Stepwise Redesign of a Nanobody Against a DUF1801 Domain-Containing Protein

The target was a DUF1801 domain-containing protein from an Anaerolineales bacterium; the sequence used may represent only one domain of it. The binder was a nanobody, a single antibody domain that meets its target mainly through three loops, CDR1, CDR2 and CDR3. Residues of both chains are numbered sequentially along the sequences shown.

Target: MIKKTKLTGTQEVELYIEETDHPLKNEIIALRKIILALDSDITEHIKWNAPSFCVNGEDRFTFKLNSPQAVDIVFHRGAKVKVMPEGRLIEDPNGLLKWATNDRAVATFTNMNAIQNNEFILTELIKEWKKVTA

Starting design: QVQLVESGGGLVQPGGSLRLSCAASGFTVDFLAAGWYRQAPGKQRELVARFTIYKSEKYADSVKGRFTISGDNAKNTVYLQMNSLKPEDTAVYYCNAVTFPDPTDDTIQHYWGQGTQVTVSS

Modelled complex:
């Protein structure tokens, strides 16, 4: 009954979301929509056991869903090793990102109000990240 | 016209066993996830057991160690082996499965069976 079937990246994410019991499922759906709405060139698939979003075939934004209390968006430059930049890749004047390295940062959301209140800021950060990592 | 058809329910004494079957009717369909839910009178439907291509088997806490979900791809059938049955297992058991019926459409389609009654009583 269940067989290995090649799914499109979008089908993988749709199935993942359908089957998840994450308490913040509605927030996951909302954040996915925000990311995809930025540009029709952004693609998605499952990687690292979570929805991941690609620019020109390289992962750039990946959900981290291991906590039932938060949806994290990891801003990164994909799996390939790259030279570490001398400074943070983008400006974050509203402090939405927590930086792990100059090229890796996390936005954390714990409820729908936080997403709604920060949608414009998040969208601008995604746009800039996409631009500087192109 | 794909239908899920449950069978194997019935009346059984406490401590007994039943095996439920869920088969696709009409033609073969490749499902990406499938499982069993149950609903007792006056209660909300609850998950019993489920598996998908992304996760191993998942069980409700109340049935772990007693129930086993399995599948037979050759017969397009999902099974629920229910051992050590208790009166609180009395419910209508529903099969559910999901697929993408059209490779050009990203909309998930759910299929539900009609349900099979399981009654555990002295």
């Amino acid at each position: 009954m269940i067989k290995k079937t090649k799914l499109t990246g979008t089908q993988e994410v749709e199935l993942y979301i359908e089957e998840t019991d994450h308490p913040l499922k509605n927030e996951i759906i909302a954040l996915r929509k925000i990311i995809l709405a930025l540009d029709s060139d952004i693609t998605e698939h499952i990687k690292w056991n979570a929805p991941s979003f690609c620019v020109n075939g390289e992962d750039r934004f990946t959900f981290k869903l291991n906590s039932p209390q938060a949806v994290d968006i990891v801003f990164h430059r994909g799996a390939k090793v790259k030279v570490m930049p001398e400074g943070r890749l983008i400006e974050d004047p509203n402090g939405l990102l927590k930086w792990a390295t100059n090229d890796r940062a996390v936005a954390t959301f714990t409820n729908m109000n936080a997403i709604q209140n920060n949608e414009f800021i998040l969208t601008e950060l995604i746009k800039e990240w996409k631009k500087v990592t192109a | 016209q794909v239908q899920l058809v449950e069978s194997g329910g019935g009346l059984v004494q406490p401590g007994g066993s039943l095996r439920l079957s869920c088969a696709a009717s009409g033609f073969t369909v490749d499902f990406l996830a499938a499982g069993w839910y149950r609903q007792a009178p006056g209660k909300q439907r609850e998950l019993v057991a489920r598996f998908t291509i992304y996760k191993s088997e998942k069980y409700a806490d109340s049935v772990k160690g007693r129930f086993t979900i399995s599948g037979d791809n050759a017969k397009n059938t999902v099974y629920l082996q229910m051992n050590s049955l208790k009166p609180e297992d009395t419910a209508v058991y529903y099969c559910n499965a999901v697929t993408f019926p059209d490779p050009t459409d990203d909309t998930i389609q759910h299929y539900w069976g009609q349900g099979t009654q399981v009654t555990v009583s002295s």

No binding was measured for this work: the structures and the outcomes alike are computed predictions. The starting design had no reliably modelled position on the target, so its contacts could not be read with any confidence. Each candidate below carried one or two changes to the working design, the best design so far, and was compared with it. A change was carried forward only when its candidate was predicted to be better.

1. The first candidate carried F100H, in CDR3. F100 offered a large, nonpolar aromatic ring, but with no dependable pose its partners on the target were unknown. Under F100H, binding to the target was predicted to be worse, and the working design kept F100. The new model was no more certain about where H100 lay. A plausible reason is that histidine, smaller and more polar, was a poorer source of nonpolar surface.

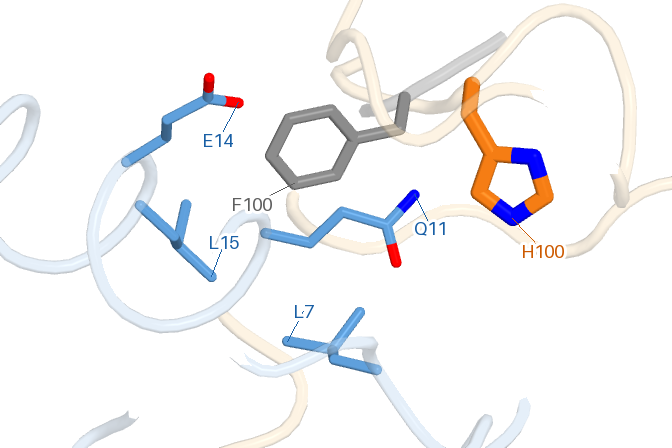
Close-up of F100H, with the old side chain in gray, the new one in orange and target residues L7, Q11, E14 and L15 in blue. Dashes in these pictures mark polar contacts in a single prediction; the text counts only contacts that most of the models share.

2. The second candidate returned to the same CDR3 position with F100Y, which kept the aromatic ring and added a hydroxyl group. The contacts of F100 were still unresolved. F100Y was annotated as probably a worse binder, by prediction, and was not carried forward. Y100 had no trustworthy placement either. As the ring was retained, the added polarity may have been what suited this position badly.

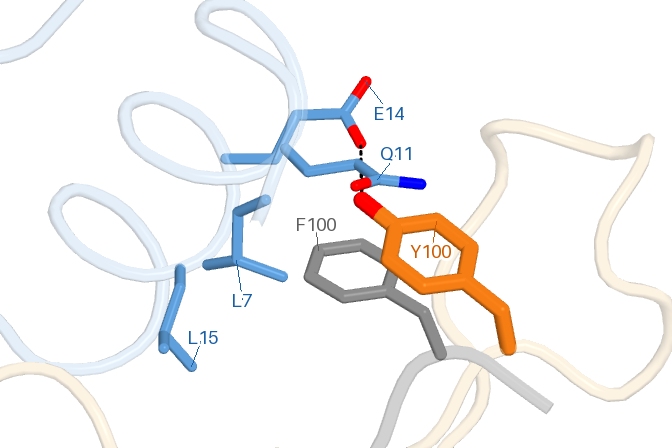
Close-up of F100Y, with target residues L7, Q11, E14 and L15 drawn.

3. The third candidate carried I108H, further along CDR3. I108 was a branched, wholly nonpolar residue whose contacts could not yet be assigned. As far as binding the target goes, I108H was predicted to be detrimental, and I108 was retained. H108 also lacked a dependable pose. The loss of nonpolar surface may have contributed, although the contacts could not confirm it.

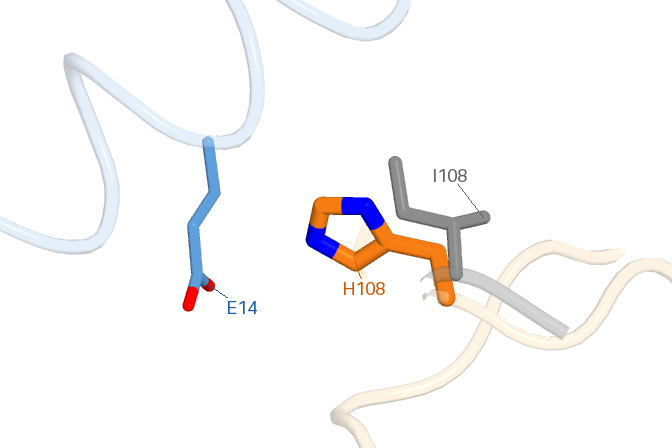
Close-up of I108H, with the old binder laid onto the new pose and target residue E14 drawn.

4. The fourth candidate carried Y54F, in CDR2, which removed a hydroxyl group and left the ring. The partners of Y54 were not known. Under Y54F, binding to the target was predicted to be better, and F54 entered the working design. The position of the residue was now resolved: F54 lay against E12, L15, Y16 and I46 of the target. The plain phenyl ring probably suited the nonpolar part of this surface better than a ring bearing a polar group.

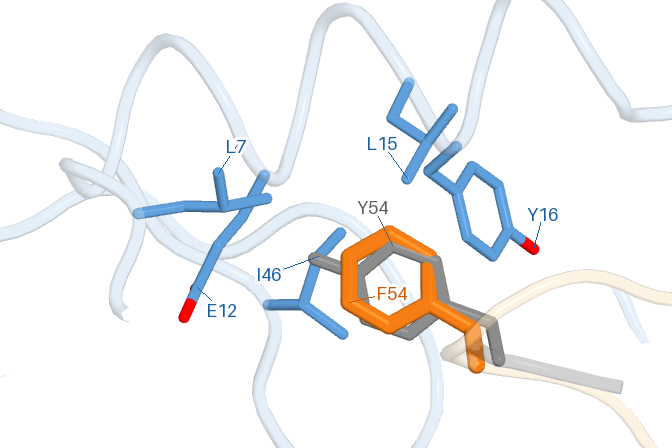
Close-up of Y54F, with target residues L7, E12, L15, Y16 and I46 drawn.

5. The fifth candidate combined F54L in CDR2 with H110D near the end of CDR3. F54 rested against E12, L15, Y16 and I46, while H110 touched E18 of the target and hydrogen-bonded to it. The pair was annotated as probably a much worse binder, by prediction, and the working design was unchanged. Neither new residue had a reliable pose. Leucine lacks the aromatic ring, and aspartate would bring negative charge towards the acidic E18; either could have hurt, and the candidate could not separate them.

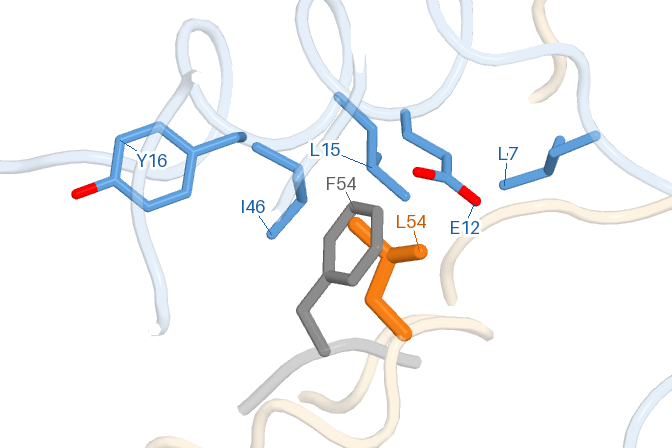
Close-up of F54L, with target residues L7, E12, L15, Y16 and I46 drawn.

6. The sixth candidate carried K58R, in CDR2. K58 made only marginal contact with E19 and D21, two acidic residues of the target. As far as binding the target goes, K58R was predicted to be beneficial, and R58 joined the working design. R58 lay against D21 and formed a salt bridge with it. Both side chains are positively charged, so the gain probably reflected the larger charged group of arginine engaging D21 more fully.

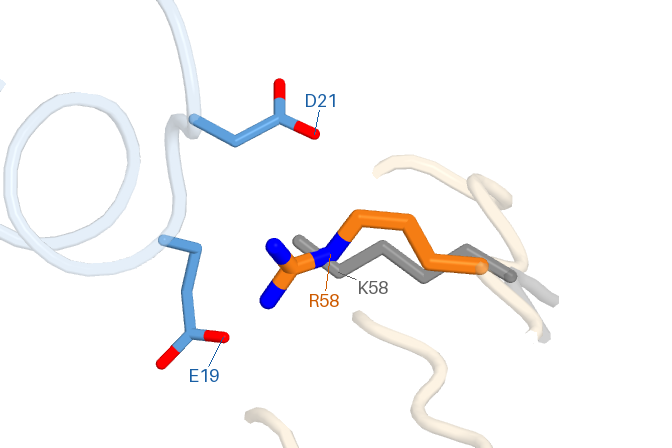
Close-up of K58R, with target residues E19 and D21 drawn.

7. The seventh candidate carried T52V, again in CDR2. T52 packed against the target's E19. Under T52V, binding to the target was predicted to be far worse, and T52 was kept. V52 had no dependable placement. Valine is close to threonine in size but has no hydroxyl, so a loss of polarity beside a charged residue may have mattered; the contacts alone did not account for so large a drop.

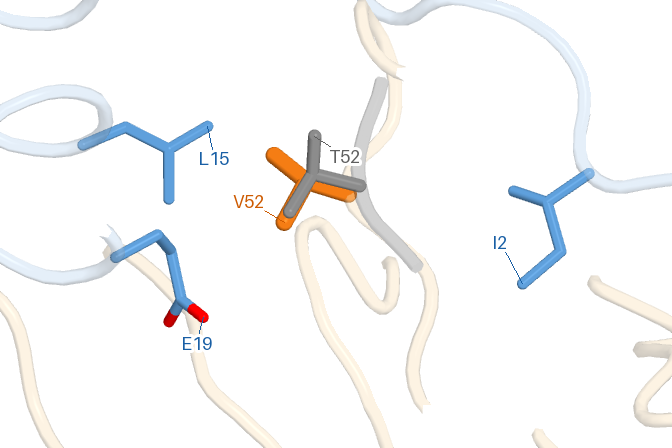
Close-up of T52V, with target residues I2, L15 and E19 drawn.

8. The eighth candidate paired L32F in CDR1 with I53R in CDR2. L32 packed against L7 and L15 of the target, and I53 against I2 and L15, so both occupied nonpolar surroundings. The pair was annotated as probably a far worse binder, by prediction, and neither change was kept. The model no longer placed either residue with confidence. A charged arginine among nonpolar neighbours is a likely source of trouble, but the bulkier F32 could have contributed as well.

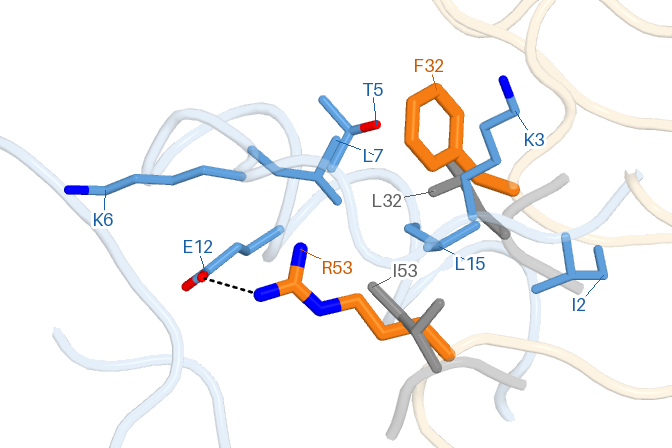
Close-up of L32F and I53R, with target residues I2, K3, T5, K6, L7, E12 and L15 drawn.

9. The ninth candidate combined A33G in CDR1 with I53Y in CDR2. A33 packed against E19 of the target, and I53 against I2 and L15. As far as binding the target goes, the pair was predicted to be beneficial, and both changes entered the working design. Y53 packed against K4, L7 and L15, its side chain hydrogen-bonded to the backbone of T5, and its backbone hydrogen-bonded to K4 and E19. The backbone of F54 also gained a hydrogen bond to E19, whereas G33 only grazed I2 and the binder's R50 lost a salt bridge with E19. Tyrosine's mix of aromatic surface and a polar group probably suited this mixed setting, though the share due to A33G remained unknown.

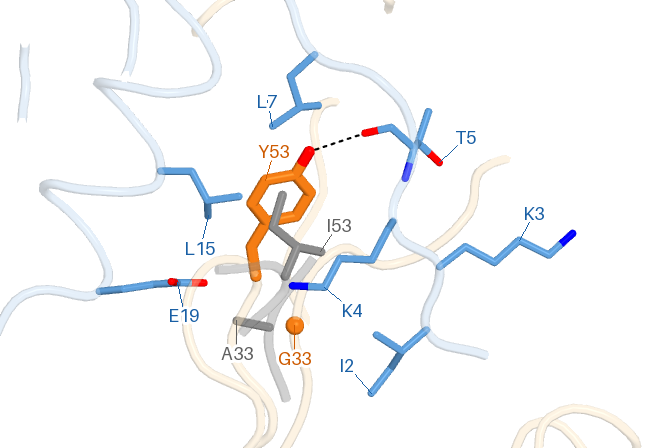
Close-up of I53Y and A33G, with target residues I2, K3, K4, T5, L7, L15 and E19 drawn.

10. The tenth candidate tested L32F alone, in CDR1. L32 still packed against the target's L7 and L15. Under L32F, binding to the target was predicted to be worse, and L32 was retained. F32 kept both partners and added T5, and the binder's D30 gained a hydrogen bond to T5. However, A24 lost its contact with M1, F31 its backbone pairing with M1, and A34 its contact with I2. The larger ring may have disturbed its neighbours at the cost of these contacts.

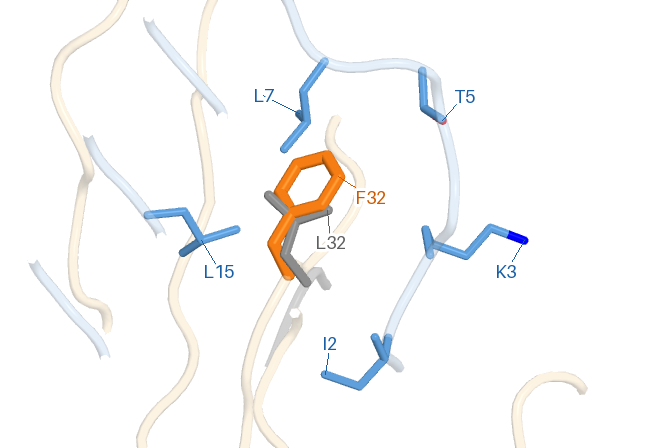
Close-up of L32F, with target residues I2, K3, T5, L7 and L15 drawn.

11. The eleventh candidate combined F31N in CDR1 with S56P in CDR2. F31 packed against M1 and made backbone-to-backbone hydrogen bonds with M1 and K3 of the target; S56 had no steady contact. The pair was annotated as probably a worse binder, by prediction, and was set aside. N31 touched I2 and K4 and kept the backbone bond with K3, while P56 still met nothing steadily. Contacts of A24 with M1, D30 with K3 and A34 with I2 disappeared. Asparagine's smaller, polar side chain may have been a poor replacement for the aromatic ring, but the pair left the role of S56P open.

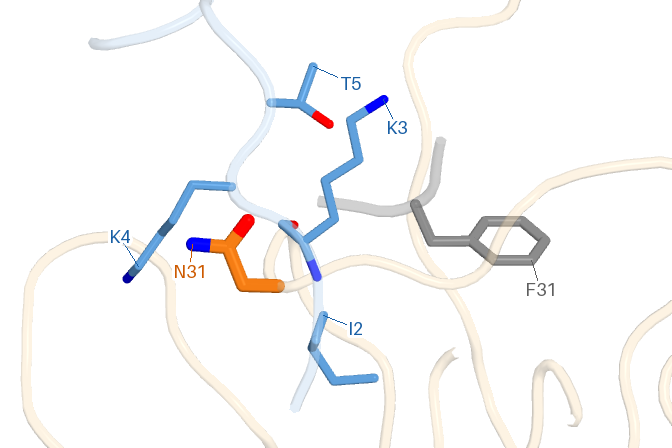
Close-up of F31N, with the old binder laid onto the new pose and target residues I2, K3, K4 and T5 drawn.

12. The twelfth candidate carried F31N by itself. F31 had the same contacts with M1 and K3 as before. As far as binding the target goes, F31N was predicted to be detrimental, and F31 stayed. N31 packed against K4 and hydrogen-bonded to T5, but A24 again lost M1, A34 lost I2, and the side chain of N73 lost its hydrogen bond to the backbone of I2. The single change was thus enough for a predicted loss, in keeping with a need for nonpolar bulk here.

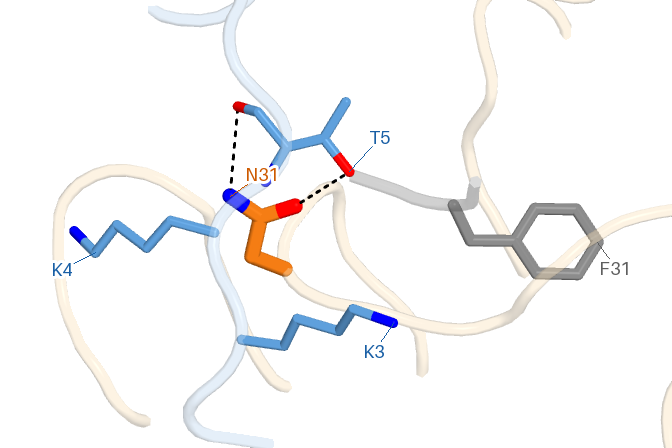
Close-up of F31N alone, with the old binder laid onto the new pose and target residues K3, K4 and T5 drawn.

13. The thirteenth candidate carried D105S, in CDR3. D105 met the target through its backbone, which hydrogen-bonded to Q11. Under D105S, binding to the target was predicted to be better, and S105 entered the working design. The same backbone bond to Q11 remained, so the contacts did not explain the gain. Removing a negative charge near a target surface rich in glutamate may have helped.

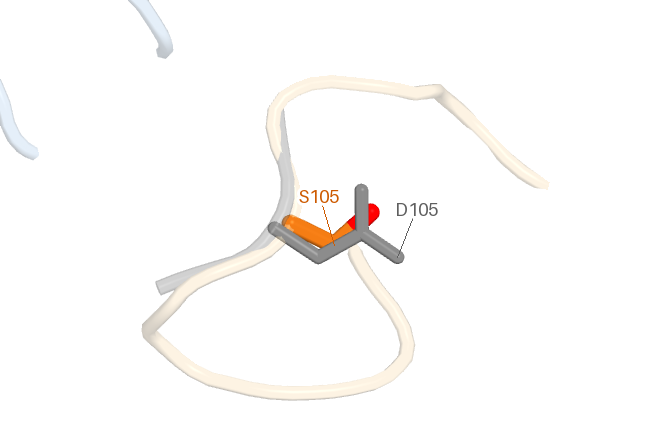
Close-up of D105S, where no target residue is close enough to be drawn.

14. The fourteenth candidate carried V98R, at the start of CDR3. V98 made only slight contact with the target's L15. V98R was annotated as probably a worse binder, by prediction, and V98 was kept. This came despite new salt bridges from R98 to E18 and E19, and another from R50 to E18. Meanwhile A24, D30 and F31 each lost a contact with M1. The added charge pairs may not have repaid what was lost around M1.

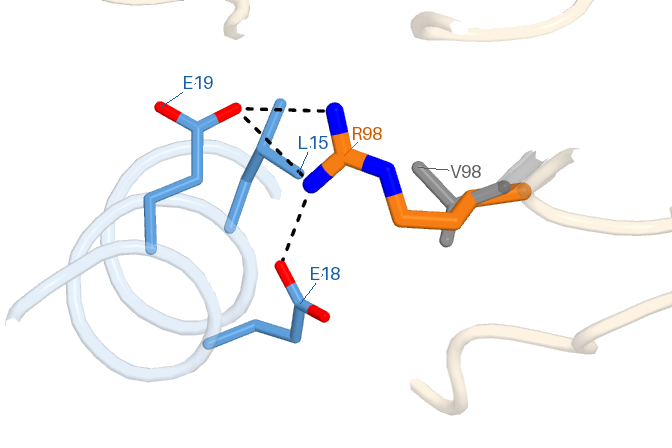
Close-up of V98R, with target residues L15, E18 and E19 drawn.

15. The fifteenth candidate tried F100Y again, now with the contacts resolved. F100 packed against L7, Q11, E14 and L15 of the target. As far as binding the target goes, F100Y was predicted to be detrimental, and F100 was retained. Y100 kept L7 and Q11, and its side chain hydrogen-bonded to the backbone of Q11, but its packing against E14 and L15 was gone. The new hydrogen bond probably did not make up for that lost packing.

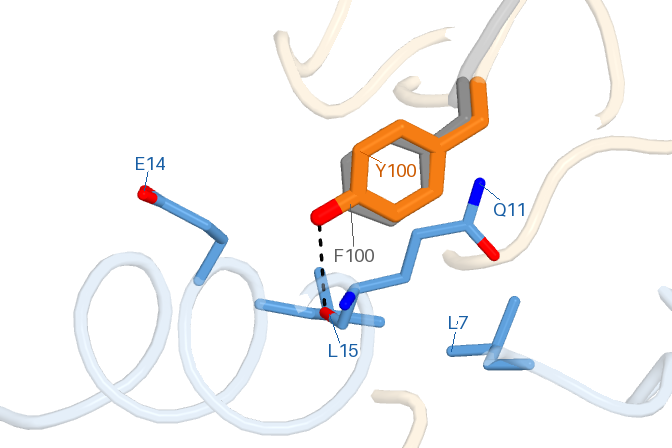
Close-up of F100Y in the later working design, with target residues L7, Q11, E14 and L15 drawn.

The best design overall was therefore the working design that included D105S. It differed from the starting design by A33G, I53Y, Y54F, K58R and D105S, and was predicted to bind far better, with a modelled interface of moderate confidence.

Final design: QVQLVESGGGLVQPGGSLRLSCAASGFTVDFLGAGWYRQAPGKQRELVARFTYFKSERYADSVKGRFTISGDNAKNTVYLQMNSLKPEDTAVYYCNAVTFPDPTSDTIQHYWGQGTQVTVSS

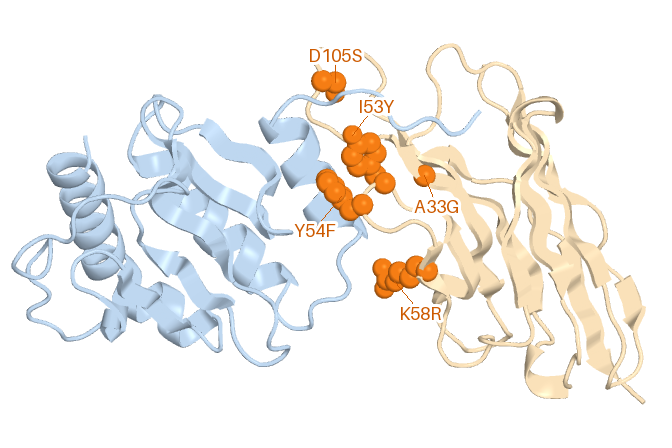
The whole final complex, with the target in pale blue, the binder in pale orange and the side chains that differ from the start as orange spheres.

Taken together, the predictions favored a binder that covered the target's nonpolar patch, centred on L7 and L15, and also held its first residues, M1 to T5. Aromatic side chains were favored at 100 and 54, with plain phenylalanine ahead of tyrosine at both. Leucine was favored over phenylalanine at 32, and isoleucine over histidine at 108, where it packed against E14, L15 and E18. Position 31 favored phenylalanine over asparagine, in contact with M1. Tyrosine at 53 appeared to suit the mixed surroundings of K4, T5, L7 and L15, although it was tested only together with A33G.

Around the target's acidic residues, the predictions favored arginine at 58, facing D21, and threonine at 52, beside E19. Serine was preferred to aspartate at 105, for reasons the contacts left unclear. Positive charge was no general remedy: arginine at 98 gained salt bridges yet was predicted to be worse, and arginine at 53 appeared only in a pair that fared far worse. Aspartate at 110, near E18, is also best treated with caution, though it was never tested alone. The main thing to avoid, on these predictions, was trading well-packed nonpolar surface, or the contacts around M1 and I2, for a single new polar interaction.